User: How does this starting antibody Fv sit on its target, an LTXXQ motif family protein from Flavobacteriaceae?

Starting design: VH: QVQLVQSGAEVKKPGASVKVSCKAFGYILTDYDIHWVRQAPGQGLEWVGWIDPIFLLKNYAQKFQGRVTMTRDTSISTAYMELSRLRSDDTAVYYCARDDDSIGGLDIWGQGTMVTVSS VL: DIQMTQSPSSVSASVGDRVTIACRASESIEDKLNWYQQRPGKAPQLLIYAASNLHSGVPSRFSGSGSGTDFTLTINSLQPEDFATYYCQQAERAPFTFGGGTKLEIK

Target: MKKIFFSTLFLFAISNVTFAQEKKEADAKTLAKAELNELVAEITLDNSLENGLYMLLVYKHDALAKATSDNERNAVYETMKSKLDGSLTPEQLKKLKSNKKLYENLIK

The two are predicted to dock like this:
Amino acid sequence: MKKIFFSTLFLFAISNVTFAQEKKEADAKTLAKAELNELVAEITLDNSLENGLYMLLVYKHDALAKATSDNERNAVYETMKSKLDGSLTPEQLKKLKSNKKLYENLIK
Amino acid sequence: QVQLVQSGAEVKKPGASVKVSCKAFGYILTDYDIHWVRQAPGQGLEWVGWIDPIFLLKNYAQKFQGRVTMTRDTSISTAYMELSRLRSDDTAVYYCARDDDSIGGLDIWGQGTMVTVSS
Amino acid sequence: DIQMTQSPSSVSASVGDRVTIACRASESIEDKLNWYQQRPGKAPQLLIYAASNLHSGVPSRFSGSGSGTDFTLTINSLQPEDFATYYCQQAERAPFTFGGGTKLEIK
Repeated sequence: MKKIFFSTLFLFAISNVTFAQEKKEADAKTLAKAELNELVAEITLDNSLENGLYMLLVYKHDALAKATSDNERNAVYETMKSKLDGSLTPEQLKKLKSNKKLYENLIK
Repeated sequence: QVQLVQSGAEVKKPGASVKVSCKAFGYILTDYDIHWVRQAPGQGLEWVGWIDPIFLLKNYAQKFQGRVTMTRDTSISTAYMELSRLRSDDTAVYYCARDDDSIGGLDIWGQGTMVTVSS
Repeated sequence: DIQMTQSPSSVSASVGDRVTIACRASESIEDKLNWYQQRPGKAPQLLIYAASNLHSGVPSRFSGSGSGTDFTLTINSLQPEDFATYYCQQAERAPFTFGGGTKLEIK
């Protein structure tokens, strides 16, 4: 099980490749915000769900930036699919999946 | 030992609310999703909803939408389910269960909380 | 919603018998099917996850098979403690629906 228990601010700054990780973290938040903006253009989200999905998208981009194998990337995709599909109503999910390209981009 | 311990039985009148607690022992509550499942007397299992305690993502079965709220308090390792505007057909045992995402199954269940709704 | 249909709804059997329980999903759920055992007056317990994997501590006389829409739980050499109600559950997408249950009774 992949769980995030720590403040997102504390672990991202420690590596010998810190300058590259700082750029990747900034890229992750920028990419997540862009994806969230596309999502909220498609389906209505309340504030709690929107915040949760933003944090999930940040997690995706950060984890993919750190991944070094296909197995690690596939595990991230499975988590994204599970959490995204599991958090939406059937109506919201149907509407999102009618935009197949957006749905695939949110997961991958 | 890993376990989930639920609050005690409740007797409520129609129109009231009930809040059931589910305390985690032997593991960190936020490591696993929590599902709520109910069982009316003599009936099968019915999924109520789930909560992701890290991202605070939630999903409720359609019939409970607007009447159920799932929350957690990490400082006391406890998840909650609150059901409002109770009706007699809400009489059931309510279970919390831990979702082990690595296997995709509910591997630890609470002992259940009987909620009886009668006038 | 994905409908889960179990059959039979009940079965009578003797200790030592082999029992087979079926579960069918209304659409493909791949291998994302779980089986639970519920003894009278107790909470359900996970038996099998992802269609065919035994959960930790589950006796090897239990086995699961299937993929897509058709799934089977098999109990070989039935023991007295196996008299319980069995539920399948799909884990493909919310709402994570259960089958109606199969009550296994002693003959």

Model: The structures and binding effects here are all computed, not observed. HC and LC mark the binder's heavy and light chains, each numbered sequentially rather than by an antibody scheme.

CDR-H2 makes most of the contact. HC Phe55 and Leu57 lie against a largely hydrophobic, helical patch, while HC Trp50 and Asn59 meet target Gly86. HC Asp52 and, from CDR-H1, Asp33 form salt bridges with target Lys83.

User: What happens to binding in the HC W50Y mutant?

Model: HC Trp50 rests on target Gly86, and with the replacement, predicted binding stays put. Tyrosine covers the same glycine and hydrogen-bonds to its backbone, so either flat ring seems to suit this spot. The starting design remains the parent, the design each mutant is built on and compared with.

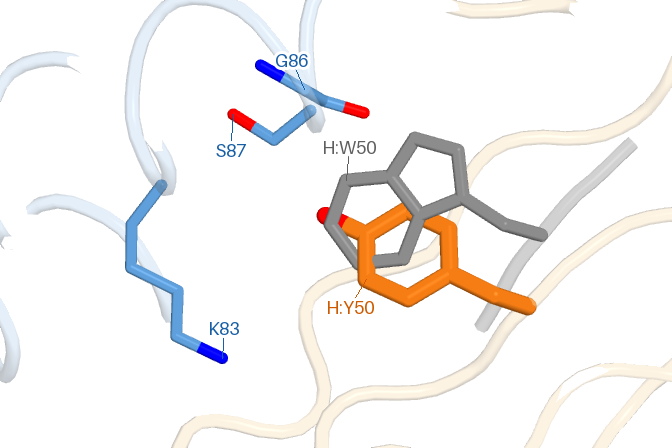
HC W50Y near target Lys83, Gly86 and Ser87, with the old side chain gray, the new one orange and target residues blue. Throughout, dashed lines are the polar contacts of just the one model drawn; only those that persist from model to model count as bonds in the text.

User: Would you class binding with HC D31F as increased, decreased or unchanged?

Model: HC Asp31, in CDR-H1, only grazes target Lys3 and Phe5. Predicted binding is decreased in the mutant. Phenylalanine lies against target Phe10 and the binder shifts, a rearrangement that may cost more than the hydrophobic contact returns. The aspartate stays.

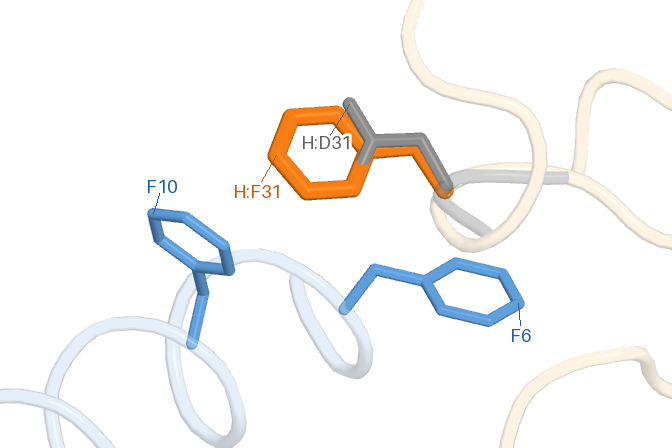
HC D31F near target Phe6 and Phe10, with the old binder laid onto the new pose.

User: Is binding preserved with HC F55I?

Model: HC Phe55 nestles against target Met55, Leu56 and Tyr59. With isoleucine, binding is predicted to be greatly reduced, so the parent stands. No reliable placement emerges, but a shorter side chain branched next to the backbone may be unable to span this patch.

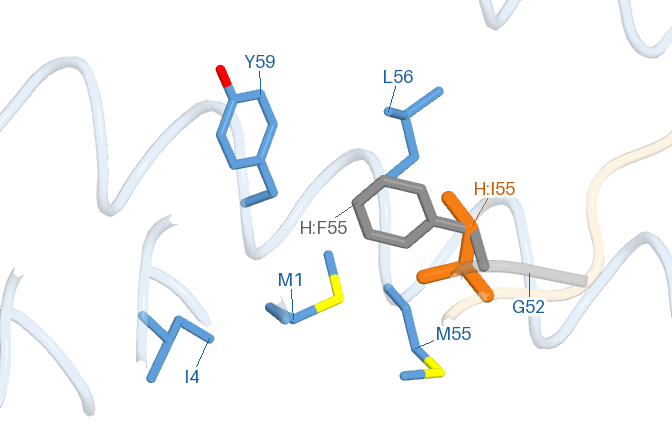
HC F55I with target Gly52, Met55, Leu56 and Tyr59.

User: Is binding enhanced by HC F55M, which replaces that same ring on target Met55, Leu56 and Tyr59?

Model: No, it is predicted to be essentially unaltered. Methionine keeps those contacts, which suggests that hydrophobic reach and fit matter more than aromaticity. The parent keeps phenylalanine.

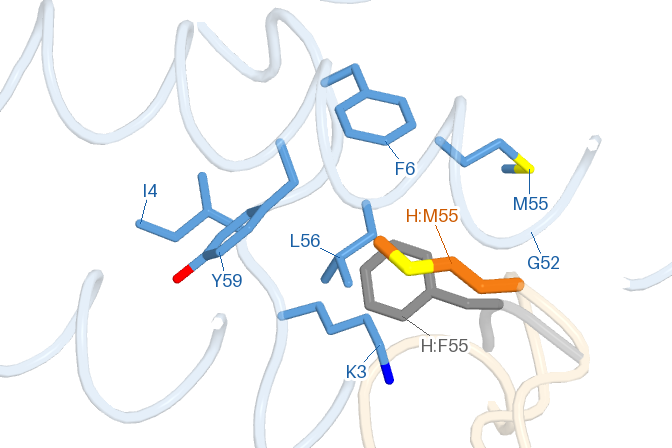
HC F55M with target Met55, Leu56 and Tyr59.

User: Would HC S102W tighten or loosen the grip on the target?

Model: HC Ser102, in CDR-H3, has no lasting contact with the target, and replacing it is expected to do neither. Tryptophan reaches target Met1 and Lys2, and HC Tyr32 settles against target Lys3. Chain ends are often mobile, which may be why these contacts add so little. The replacement is not kept.

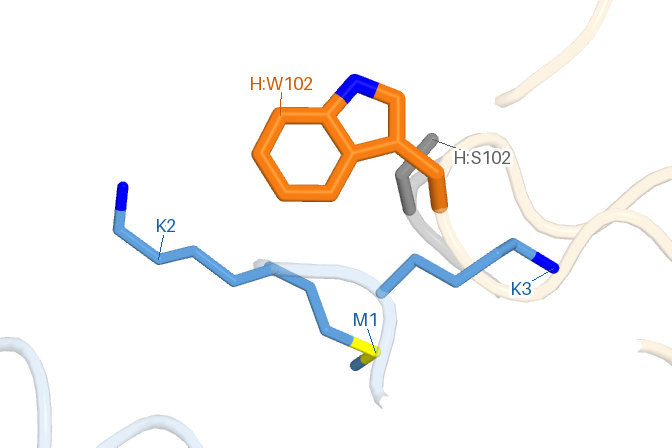
HC S102W beside target Met1, Lys2 and Lys3.

User: If HC L57V went into the binder, would the complex be more or less stable?

Model: HC Leu57 fits against target Gly52, Leu53 and Ser87. With valine, the modelled complex is far less stable, and leucine stays. The mutant's position on the target is uncertain; plausibly the shorter, differently branched valine cannot fill the space beside the glycine.

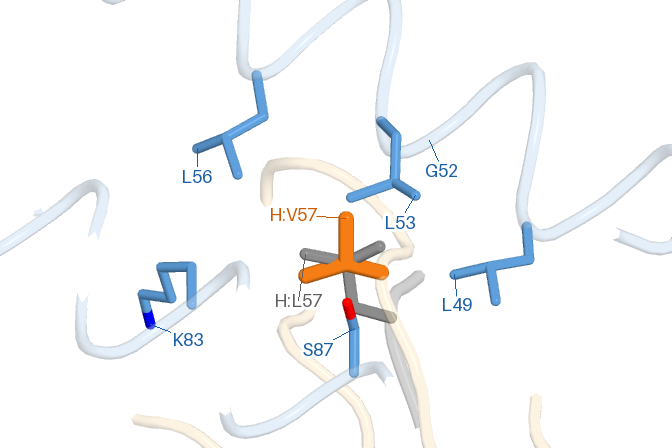
HC L57V among target Gly52, Leu53, Leu56 and Ser87.

User: What happens to binding with HC G104R?

Model: HC Gly104, in CDR-H3, makes no consistent contact with the target. Predicted binding goes up, and this mutant becomes the parent. Arginine has no consistent partner either, so contacts do not explain the gain. It might stiffen the loop or attract target Glu78 from a distance.

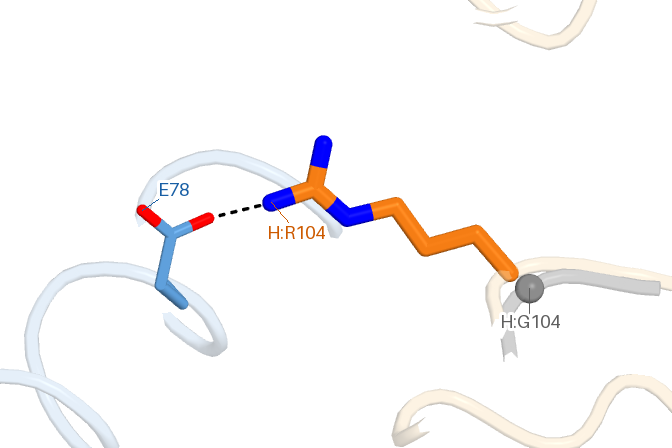
HC G104R with target Glu78.

User: How would you classify the effect of LC A94I on binding?

Model: LC Ala94, in CDR-L3, just brushes target Gly86 and Pro90. Computed binding is increased with the replacement. Isoleucine presses on target Gly86, the binder shifts, and HC Leu57 gains contact with target Leu56. The extra bulk probably fills a gap and improves the seating. The new parent carries HC G104R + LC A94I.

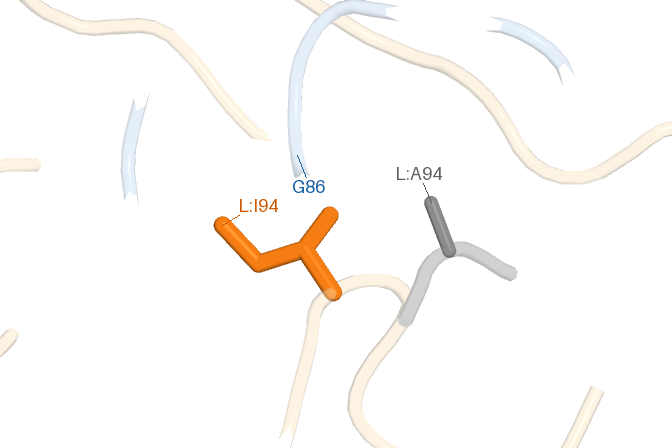
LC A94I beside target Gly86.

User: Is binding preserved in the HC F55W mutant?

Model: In this parent, HC Phe55 touches target Met55, Leu56, Tyr59 and Lys83. With tryptophan, predicted binding is reduced. The same partners remain and HC Leu57 also reaches target Lys83, so the contacts leave the loss unexplained. Perhaps the larger ring fits awkwardly where phenylalanine and methionine sit comfortably. The parent is unchanged.

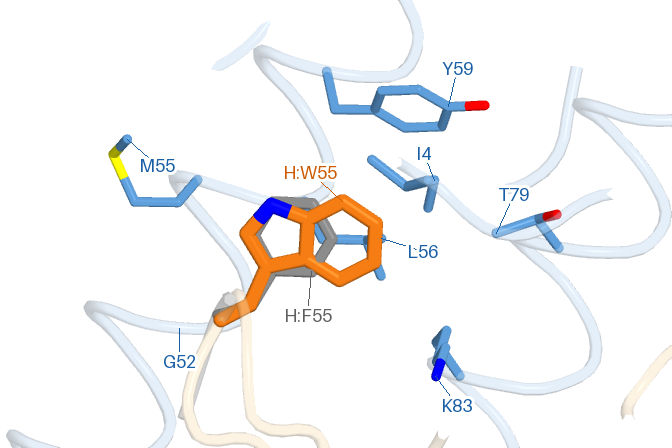
HC F55W with target Met55, Leu56, Tyr59 and Lys83.

User: Does HC L57H enhance binding?

Model: HC Leu57 now lies against target Gly52, Leu53, Leu56 and Ser87. Histidine is predicted to diminish binding sharply and is not kept. There is no dependable structure to interpret, but a rigid, polar ring is probably ill suited to this mostly nonpolar hollow.

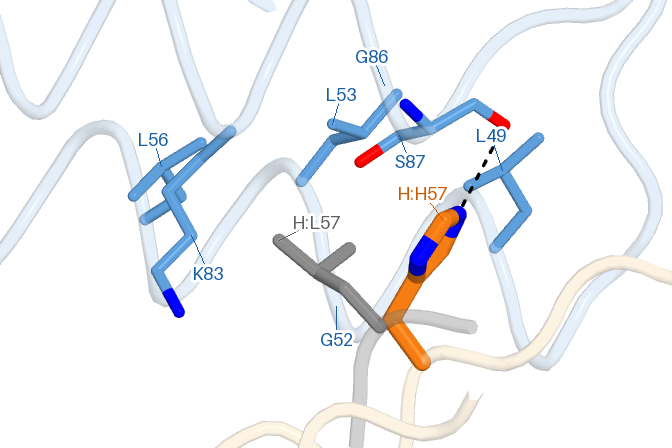
HC L57H among target Gly52, Leu53, Leu56 and Ser87.

User: Would HC D33Y tighten or loosen the grip?

Model: HC Asp33 forms a salt bridge with target Lys83, and the replacement is expected to loosen the grip greatly. Tyrosine only skims the lysine, the binder moves, and HC Asn59 loses its hydrogen bond to the backbone of target Leu88. Lost charge and added bulk may both contribute. The aspartate stays.

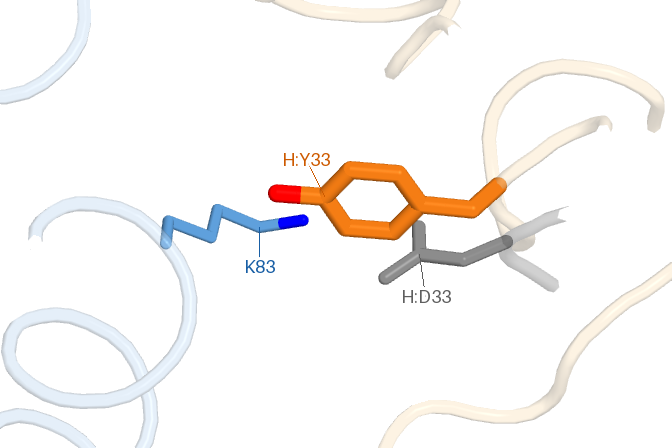
HC D33Y with target Lys83.

User: With HC L57I, replacing the leucine against target Gly52, Leu53, Leu56 and Ser87, would the complex be more or less stable?

Model: Far less stable, by prediction, so the parent stands. Isoleucine loses target Leu53 while keeping the others, and the binder shifts. New hydrogen bonds, from HC Asn59 to the backbone of target Ser87 and from HC Arg104 to target Ser82, do not compensate. Isoleucine matches leucine in size and is similarly hydrophobic, so shape seems decisive: like valine, it branches next to the backbone.

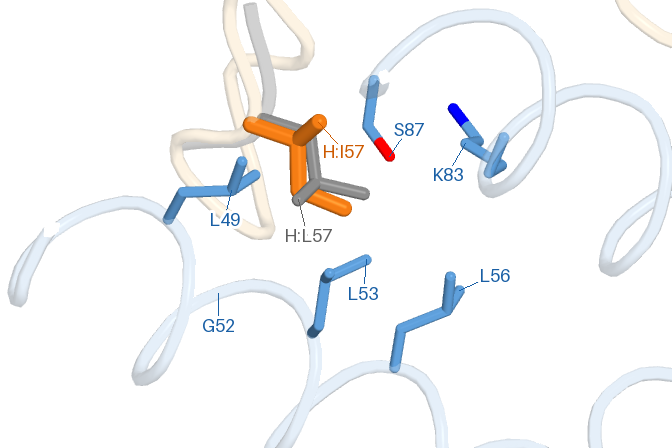
HC L57I among target Gly52, Leu53, Leu56 and Ser87.

User: What happens to binding in the HC N59T mutant?

Model: HC Asn59 rests on target Gly86 and hydrogen-bonds to the backbone there and at target Leu88. Predicted binding falls steeply with threonine. The Gly86 bond survives, but the packing and the Leu88 bond go, and HC Leu57 loses target Leu56. Threonine is probably too short to bridge the backbone as the amide does. Asparagine is retained.

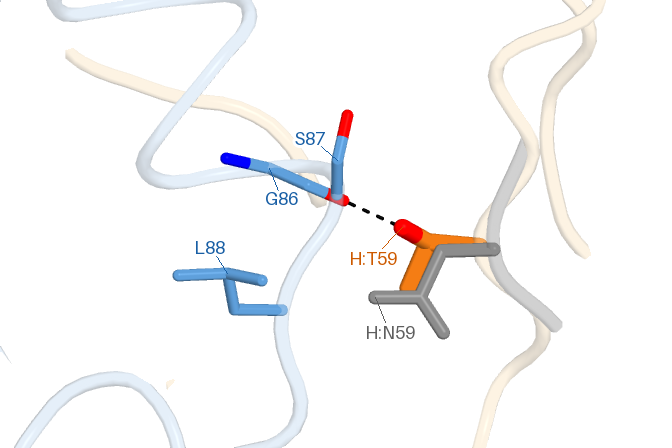
HC N59T beside target Gly86, Ser87 and Leu88.

User: Is binding increased, decreased or unchanged by HC D52T?

Model: HC Asp52 lies along target Lys83 and pairs with its charge. Computed binding is about unchanged in the mutant. Threonine still touches the lysine, and HC Asp101 forms a salt bridge with it, possibly making up for the lost one. LC Lys32 also comes near the like charge of target Lys81. The parent keeps aspartate.

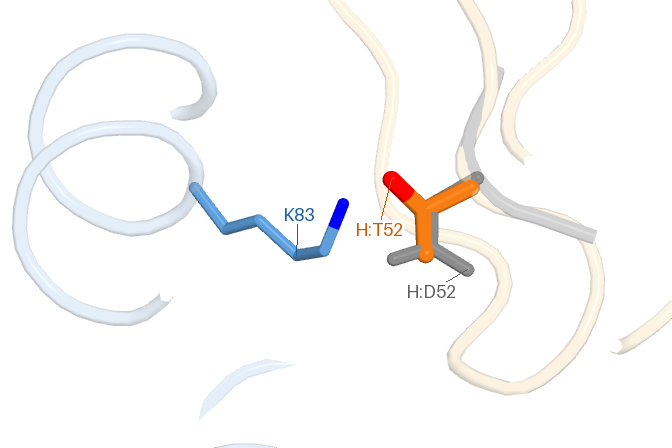
HC D52T with target Lys83.

User: Is binding preserved with HC I54R?

Model: HC Ile54, in CDR-H2, has no persistent target contact. Binding is predicted to be preserved and improved, making this mutant the parent. Arginine only grazes target Met55, too little to explain the gain. A charged side chain may simply suit an exposed position better than a hydrophobic one.

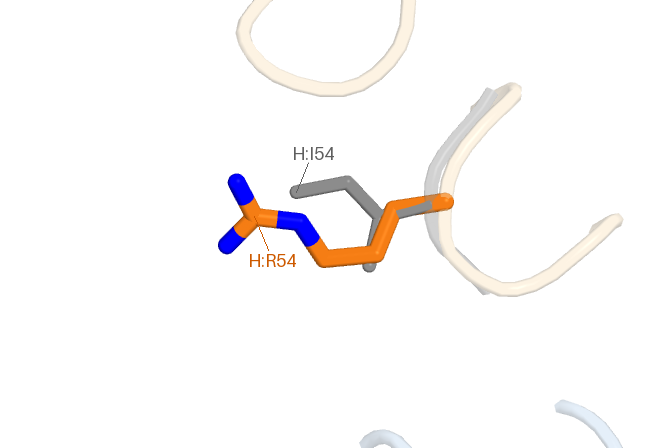
HC I54R, with no target residue close enough to be drawn.

User: Which design is best overall?

Model: The one carrying HC I54R + HC G104R + LC A94I, which is predicted to bind far better than the start.

Final design: VH: QVQLVQSGAEVKKPGASVKVSCKAFGYILTDYDIHWVRQAPGQGLEWVGWIDPRFLLKNYAQKFQGRVTMTRDTSISTAYMELSRLRSDDTAVYYCARDDDSIRGLDIWGQGTMVTVSS VL: DIQMTQSPSSVSASVGDRVTIACRASESIEDKLNWYQQRPGKAPQLLIYAASNLHSGVPSRFSGSGSGTDFTLTINSLQPEDFATYYCQQAERIPFTFGGGTKLEIK

Its confidently modelled interface keeps the CDR-H2 core and the salt bridges to target Lys83. HC Trp50 also touches that lysine and hydrogen-bonds to the backbone of target Gly86, while LC Lys32 pairs with target Glu78.

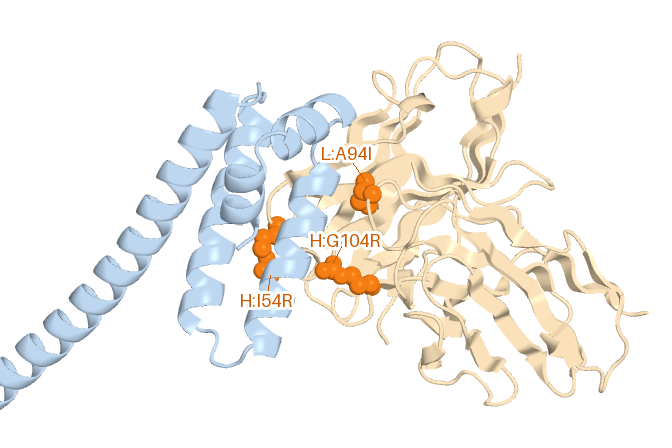
The whole final complex, with the target pale blue, the binder pale orange and the side chains that differ from the start as orange spheres.

User: What does this target want from a binder?

Model: The predictions favor closely fitted hydrophobic side chains on the target helix spanning Gly52 to Tyr59: leucine at HC 57, and phenylalanine or methionine at HC 55. They favor aspartate at HC 33 for target Lys83, whereas HC 52 tolerates threonine. Around target Gly86, they prefer asparagine at HC 59 for backbone hydrogen bonds and isoleucine at LC 94, with either tryptophan or tyrosine at HC 50. Arginine is favored at HC 54 and 104, without clear contacts to explain it.

They argue against valine, isoleucine or histidine at HC 57, isoleucine or tryptophan at HC 55, tyrosine at HC 33 and threonine at HC 59. Adding aromatic residues at HC 31 or 102, toward the target's N-terminal stretch, brings no predicted benefit.